Q: The target is a VapC9 PIN-like domain-containing protein from Methanomicrobia.

Target sequence: MPKKEVIVDTNALLLPGEFGIDIFEELARLGYERAVVPRAVLNELDRLRQHPRLKGSERRAASLGFSLVLEYVRASASSASSASTGSSSGGRGCTVTIKEINENEEEEEERERERERERERERERERVSETDALILELALKRRAAVLTNDAELRRELSEAGVATVYLRGRSRLEERSR

Starting binder: MTLEQRAFAAMGEIAQRHRAGEITGDQAAKLNYVVYYENISKLSPEEARRLYRIFRRYYREFEAAARRERALFGQ

The two are predicted to dock like this:
Amino acid sequence: MPKKEVIVDTNALLLPGEFGIDIFEELARLGYERAVVPRAVLNELDRLRQHPRLKGSERRAASLGFSLVLEYVRASASSASSASTGSSSGGRGCTVTIKEINENEEEEEERERERERERERERERERVSETDALILELALKRRAAVLTNDAELRRELSEAGVATVYLRGRSRLEERSR
Amino acid sequence: MTLEQRAFAAMGEIAQRHRAGEITGDQAAKLNYVVYYENISKLSPEEARRLYRIFRRYYREFEAAARRERALFGQ
């Protein structure tokens, strides 16, 4: 049986620092067994936590989210060991995986996209960031939900038939089908 | 040992555990990411480029192994 999966957006990883919630525990409460963090999202978060022009609170939120991802990835890779040591009630958090999207195909598609970008540049600027496009593509391929608080991305996901998860009331995640 | 040398050793150790059958390719890929991201921002640009090359080599190895293992064992 495929596990119920959710893909995590960059702004969602800022929520633990902003609101004091463990998004992966909340995802587990909603029934998600696996959270997927695209490598591009983690790289963006890594850049944000070091960005000299960001507010200190924003850099700290990025650092907390970054650390939380690595903590869960390590636990997911060492599940038997983690169960014996970290156990507790928290042992039921969802597993967390970092994924690269279509590595071999990306090289070929990137060359084709570069040629198309020259011709189509203005239309693409209005739709989504490069990271948002990767998230949508990954969600469709894996039939996964997406955790994001970006209203524009949520609308685009809904139009594509992708379930979304978002923060409601500053403390709880909620799922919206479709 | 320098931070770079410790990171290299940790990635090699992950590979040894995978070859010994102690962890799956999927588990190795996860641990490889953790070692990389825990260290990369603390290195000089030259050290970071070396670590990235090693990380990418292991990443390809572990992802390929994970795909083969899923095909054979139904995961």

A: All structures and outcomes here are computed predictions, not laboratory measurements.

Q: The binder's Tyr59 rests against target Glu100 and Glu103, hydrogen-bonding to the latter. How would tryptophan in place of Tyr59 change engagement?

A: It greatly weakens predicted engagement, leaving no reliable pose. The larger ring may fit poorly, and it lacks tyrosine's hydroxyl.

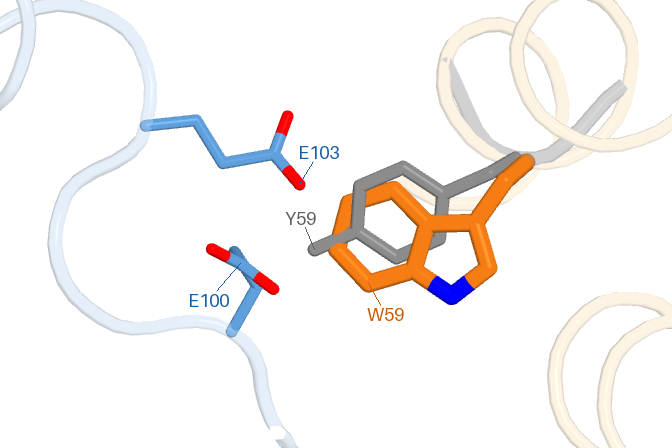
Tryptophan (orange) in place of Tyr59 (gray), overlaid on the earlier pose, with target Glu100 and Glu103 in blue. The close-ups each come from a single predicted structure, whose polar contacts are dashed; only those that persist from model to model count as bonds in the text.

Q: The binder's Glu63 grazes target Lys99. What's the effect of tyrosine in its place?

A: About neutral for predicted binding, so the start remains the running best. Tyrosine just brushes target Glu103, apparently trading one marginal contact for another.

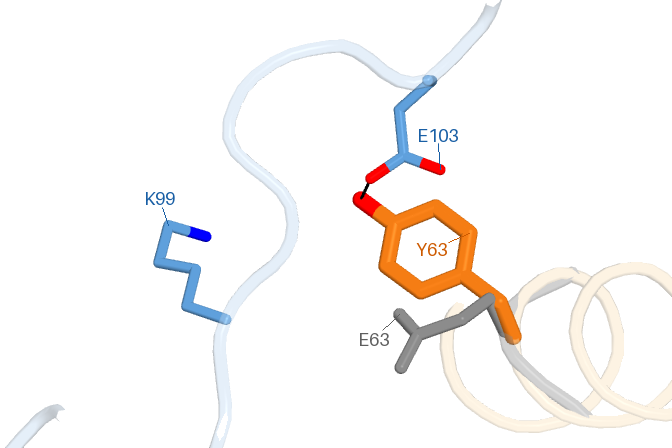
Tyrosine in place of Glu63, with target Lys99 and Glu103.

Q: The binder's Lys30 lies against target Val73, Ser76, Ala77 and Thr97, and its Glu38 forms a salt bridge with target Arg74. What do isoleucine in place of Lys30 and valine in place of Glu38 together do to affinity?

A: They sharply reduce predicted affinity, and no dependable pose emerges. Losing lysine's reach or the salt bridge could be responsible; the two changes can't be separated.

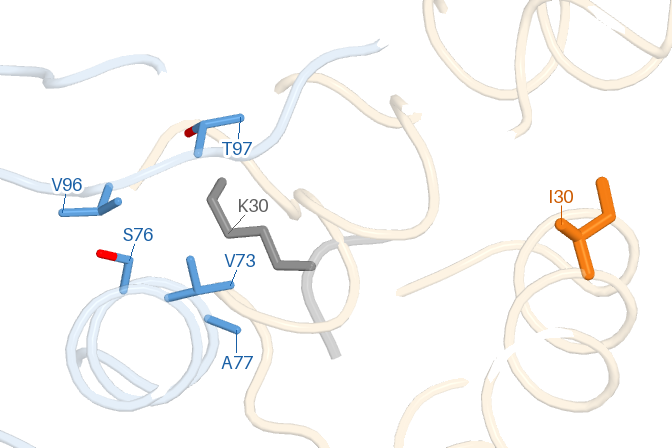
Isoleucine in place of Lys30, overlaid on the earlier pose, with target Val73, Ser76, Ala77, Val96 and Thr97.

Q: The binder's Gln27 touches target Ala77 and hydrogen-bonds to its backbone. Any benefit from valine in place of Gln27?

A: None. It's a large predicted liability, with the binder's placement uncertain. Valine's side chain cannot make that hydrogen bond, which probably matters.

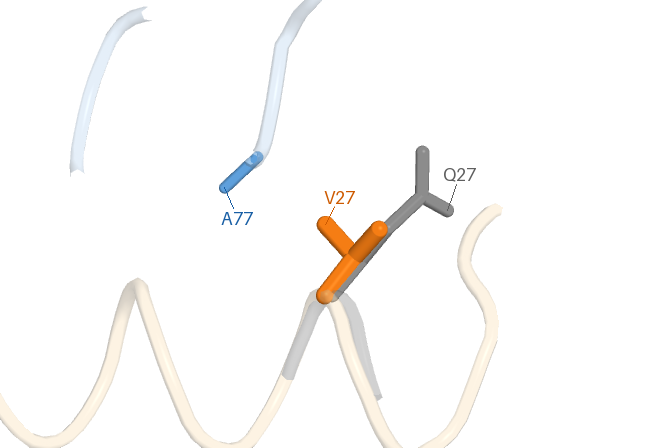
Valine in place of Gln27, overlaid on the earlier pose, with target Ala77.

Q: How would the longer methionine in place of Gln27, beside that same target alanine, change engagement?

A: Modelled engagement is again far weaker, without a settled pose. Methionine roughly matches glutamine's length, so both results suggest that the polar amide is what counts.

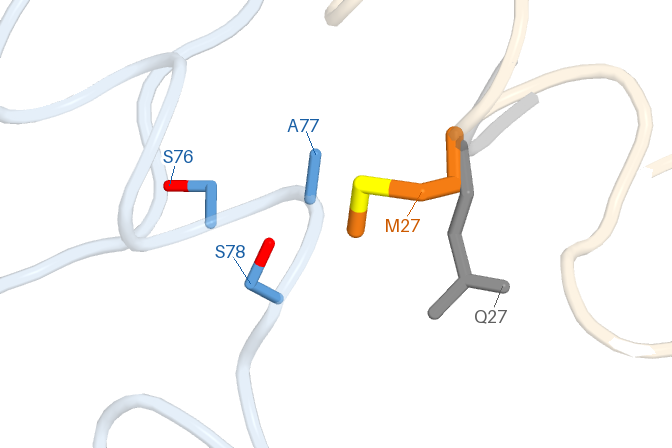
Methionine in place of Gln27, overlaid on the earlier pose, with target Ser76, Ala77 and Ser78.

Q: The binder's Ala64 has no consistent target contact. What's the effect of glutamate in its place?

A: Strongly negative for predicted binding, with no trustworthy pose. The contacts don't explain why.

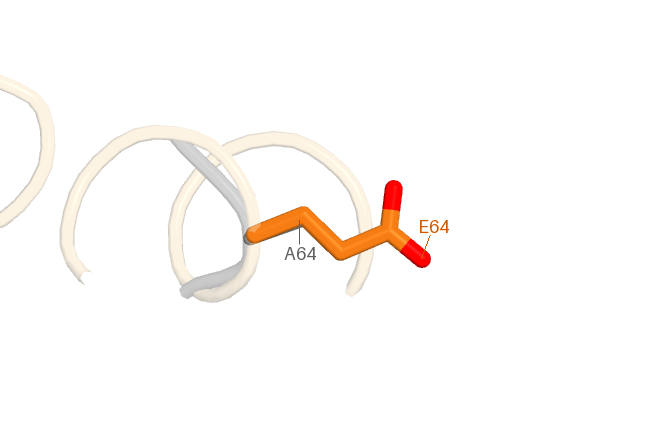
Glutamate in place of Ala64, overlaid on the earlier pose, with no target residue near enough to draw.

Q: What does lysine in place of Tyr59, the neighbor of target Glu100 and Glu103, do to affinity?

A: It greatly reduces computed affinity and leaves the pose unresolved. A positive charge looks suited to two glutamates, but apparently cannot replace tyrosine's ring and hydroxyl.

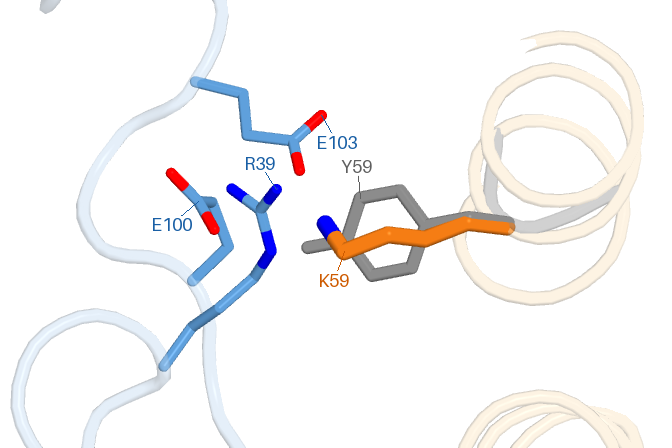
Lysine in place of Tyr59, overlaid on the earlier pose, with target Arg39, Glu100 and Glu103.

Q: The binder's Val34 nestles against target Val73 and Arg74. Any benefit from tyrosine in place of Val34?

A: No, predicted binding is far worse, and the binder finds no convincing position. A spot that suits compact valine probably lacks room for a large ring.

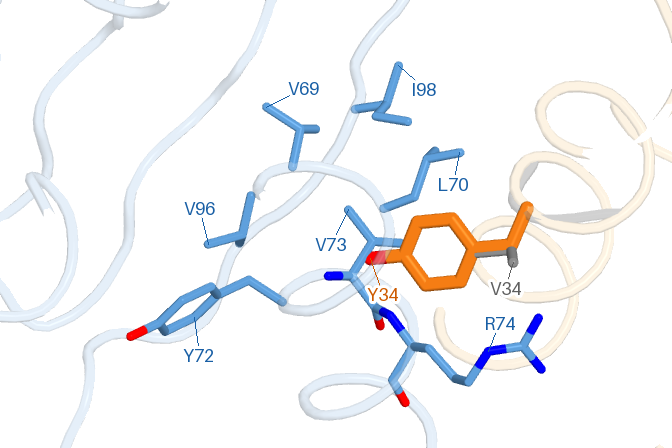
Tyrosine in place of Val34, overlaid on the earlier pose, with target Val69, Leu70, Tyr72, Val73, Arg74, Val96 and Ile98.

Q: The binder's Tyr52 skims target Arg39, while its Tyr59 meets the two target glutamates. How would leucine in place of Tyr52, with arginine in place of Tyr59, change engagement?

A: The pair severely weakens predicted engagement, giving no reliable pose. That fits the other losses of Tyr59, though the leucine may contribute.

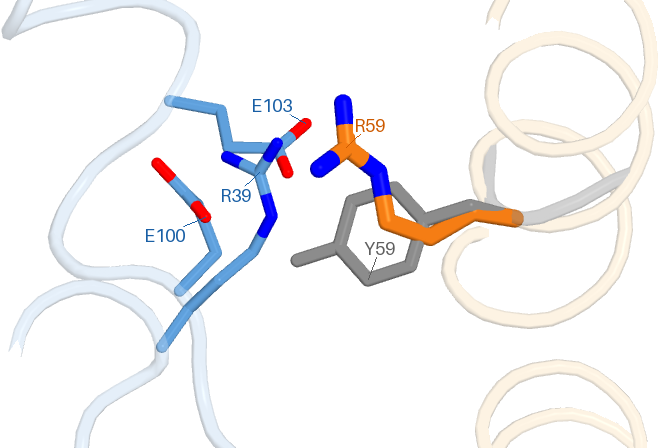
Arginine in place of Tyr59, overlaid on the earlier pose, with target Arg39, Glu100 and Glu103.

Q: The binder's Phe55 makes glancing contact with target Arg39. What's the effect of methionine in its place?

A: Positive for predicted binding, and this variant becomes the running best. Met55 has no persistent target contact, but the binder's Tyr37 gains a hydrogen bond to target Arg39. The benefit may be indirect, with flexible methionine letting nearby side chains settle differently.

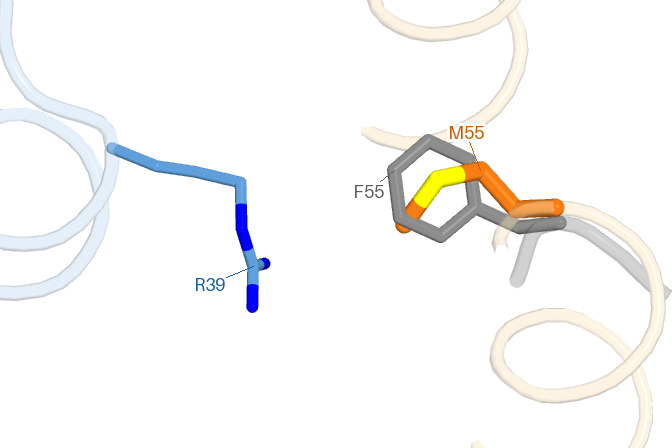
Methionine in place of Phe55, with target Arg39.

Q: With Met55 carried forward, the binder's Ile40 only just reaches target Asp46. What does arginine in place of Ile40 do to affinity?

A: It steeply reduces predicted affinity and isn't kept. The pose is too uncertain to show why, despite the opposite charge nearby.

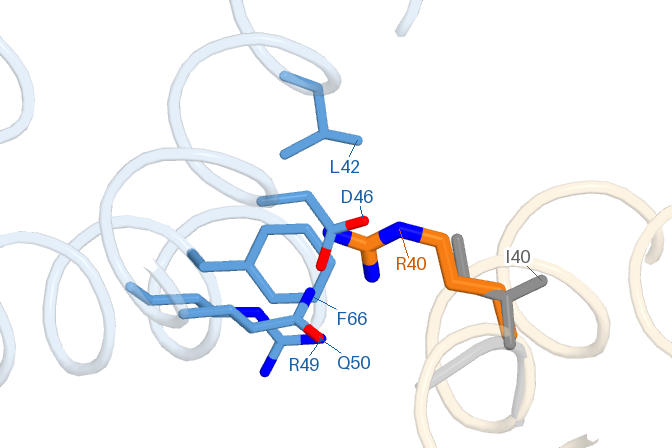
Arginine in place of Ile40, overlaid on the earlier pose, with target Leu42, Asp46, Arg49, Gln50 and Phe66.

Q: Any benefit from arginine in place of Ile40, beside target Asp46, together with valine in place of Ile54, which has no regular target contact?

A: Yes, a large predicted benefit, and both changes join the running best. The binder's Arg40 forms a salt bridge with target Asp46 and a hydrogen bond to target Asn43, while its Tyr52 now leans on target Arg39. Val54 makes no lasting contact with the target.

The new polar contacts plausibly help, yet the same arginine fares badly with Ile54. Perhaps the smaller valine lets the binder's helices adjust, but the contacts don't explain the dependence, and valine isn't tried alone.

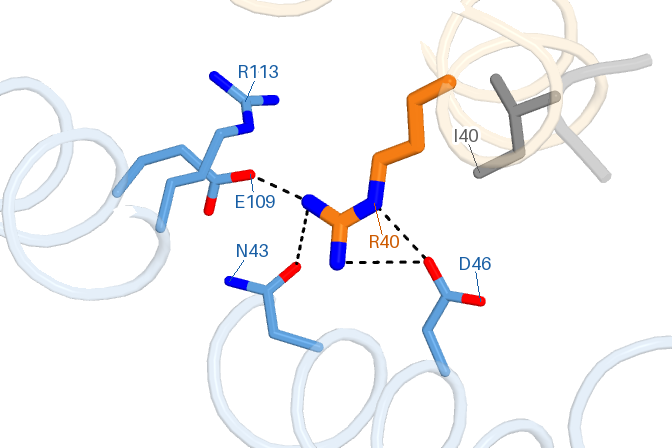
Arginine in place of Ile40, with target Asn43, Asp46, Glu109 and Arg113.

Q: The binder's Tyr33 now lies against target Arg39 and Ile98 and hydrogen-bonds to target Glu100. How would aspartate in its place change engagement?

A: It strengthens predicted engagement, giving a new running best. Asp33 still touches target Ile98 and forms a salt bridge with target Arg39, suggesting that this arginine is better served by an opposite charge than by a ring.

Other binder residues shift too. Met55 takes over from Tyr37 and Tyr52 against target Arg39, Tyr37 reaches target Ile98, and Tyr59 hydrogen-bonds to the backbone of target Glu100.

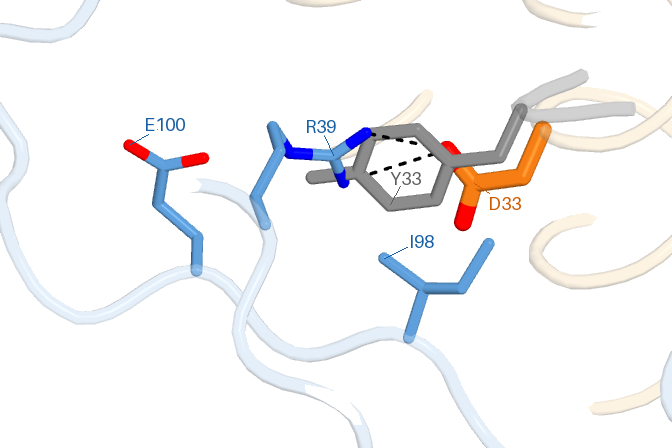
Aspartate in place of Tyr33, with target Arg39, Ile98 and Glu100.

Q: The binder's Lys30 still contacts target Val73, Ser76, Ala77 and Thr97. Its Tyr37 sits among target Leu42, Phe66, Leu70 and Ile98, hydrogen-bonding to target Asn43. What's the effect of tyrosine in place of Lys30 plus methionine in place of Tyr37?

A: Strongly negative for modelled binding, with no credible pose. Methionine gives up a ring and hydroxyl that seem well matched to that patch, and tyrosine may crowd position 30. Neither change can be blamed individually.

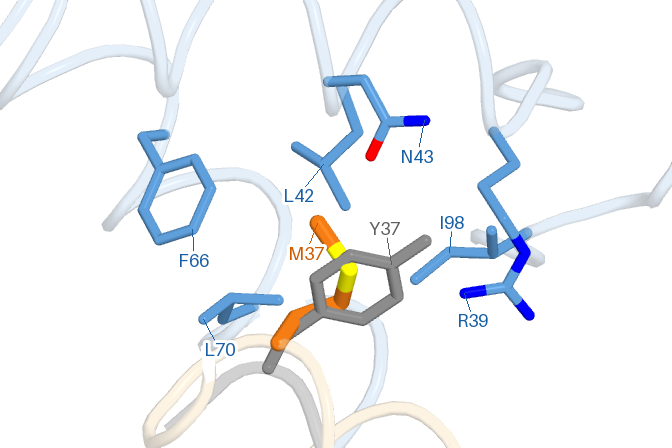
Methionine in place of Tyr37, with target Arg39, Leu42, Asn43, Phe66, Leu70 and Ile98.

Q: The binder's Tyr52 now lacks a stable target contact. Any benefit from glutamate in its place?

A: No clear benefit or harm is predicted, so the running best keeps tyrosine. Glu52 doesn't engage the target either. The binder's Tyr37 gains a hydrogen bond to target Arg39, which suggests that this bond alone doesn't ensure an improvement.

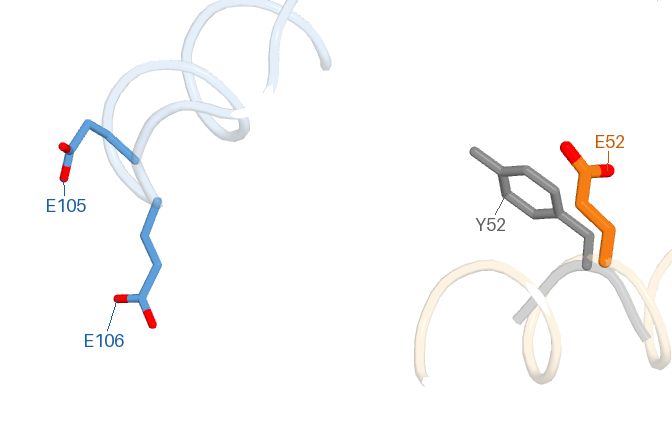
Glutamate in place of Tyr52, with target Glu105 and Glu106.

Q: Which design is best overall?

A: The one with aspartate in place of Tyr33, arginine in place of Ile40, valine in place of Ile54 and methionine in place of Phe55. Its predicted binding is far better than the start's, and its interface is modelled with confidence.

Its sequence: MTLEQRAFAAMGEIAQRHRAGEITGDQAAKLNDVVYYENRSKLSPEEARRLYRVMRRYYREFEAAARRERALFGQ

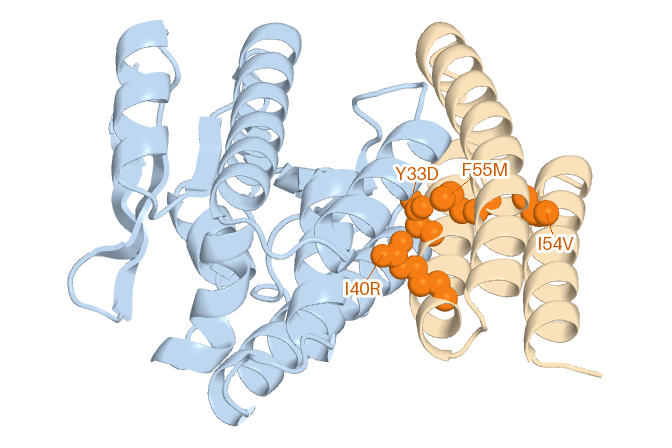
The whole final complex, with the target pale blue, the binder pale orange and side chains that differ from the start as orange spheres.

Q: What does this target want from a binder?

A: The predictions favor an interface carried mainly by the binder's second helix. Compact Val34 fits against target Val73 and Arg74, and aromatic Tyr37 covers the target's hydrophobic Leu42, Phe66, Leu70 and Ile98. The binder's long Lys30 and nonpolar Leu31 meet target Ala77, whose backbone bonds to the amide of binder Gln27.

Around these, they favor complementary polar groups: binder Asp33 for target Arg39, binder Glu38 for target Arg74, binder Ser41 for target Arg49, and binder Arg40, accompanied by Val54, for target Asp46. On the binder's third helix, Met55 rests on target Arg39, and tyrosine is preferred at 59, against target Glu100. The binder's Glu63 pairs with target Lys99, though that position tolerates tyrosine in the starting design.

In the binder, the predictions disfavor nonpolar replacements for Gln27, a bulky ring at 34, tryptophan or a positive side chain at 59, glutamate at 64, and Arg40 alongside Ile54. They also disfavor the paired changes that remove Lys30 with either Tyr37 or Glu38.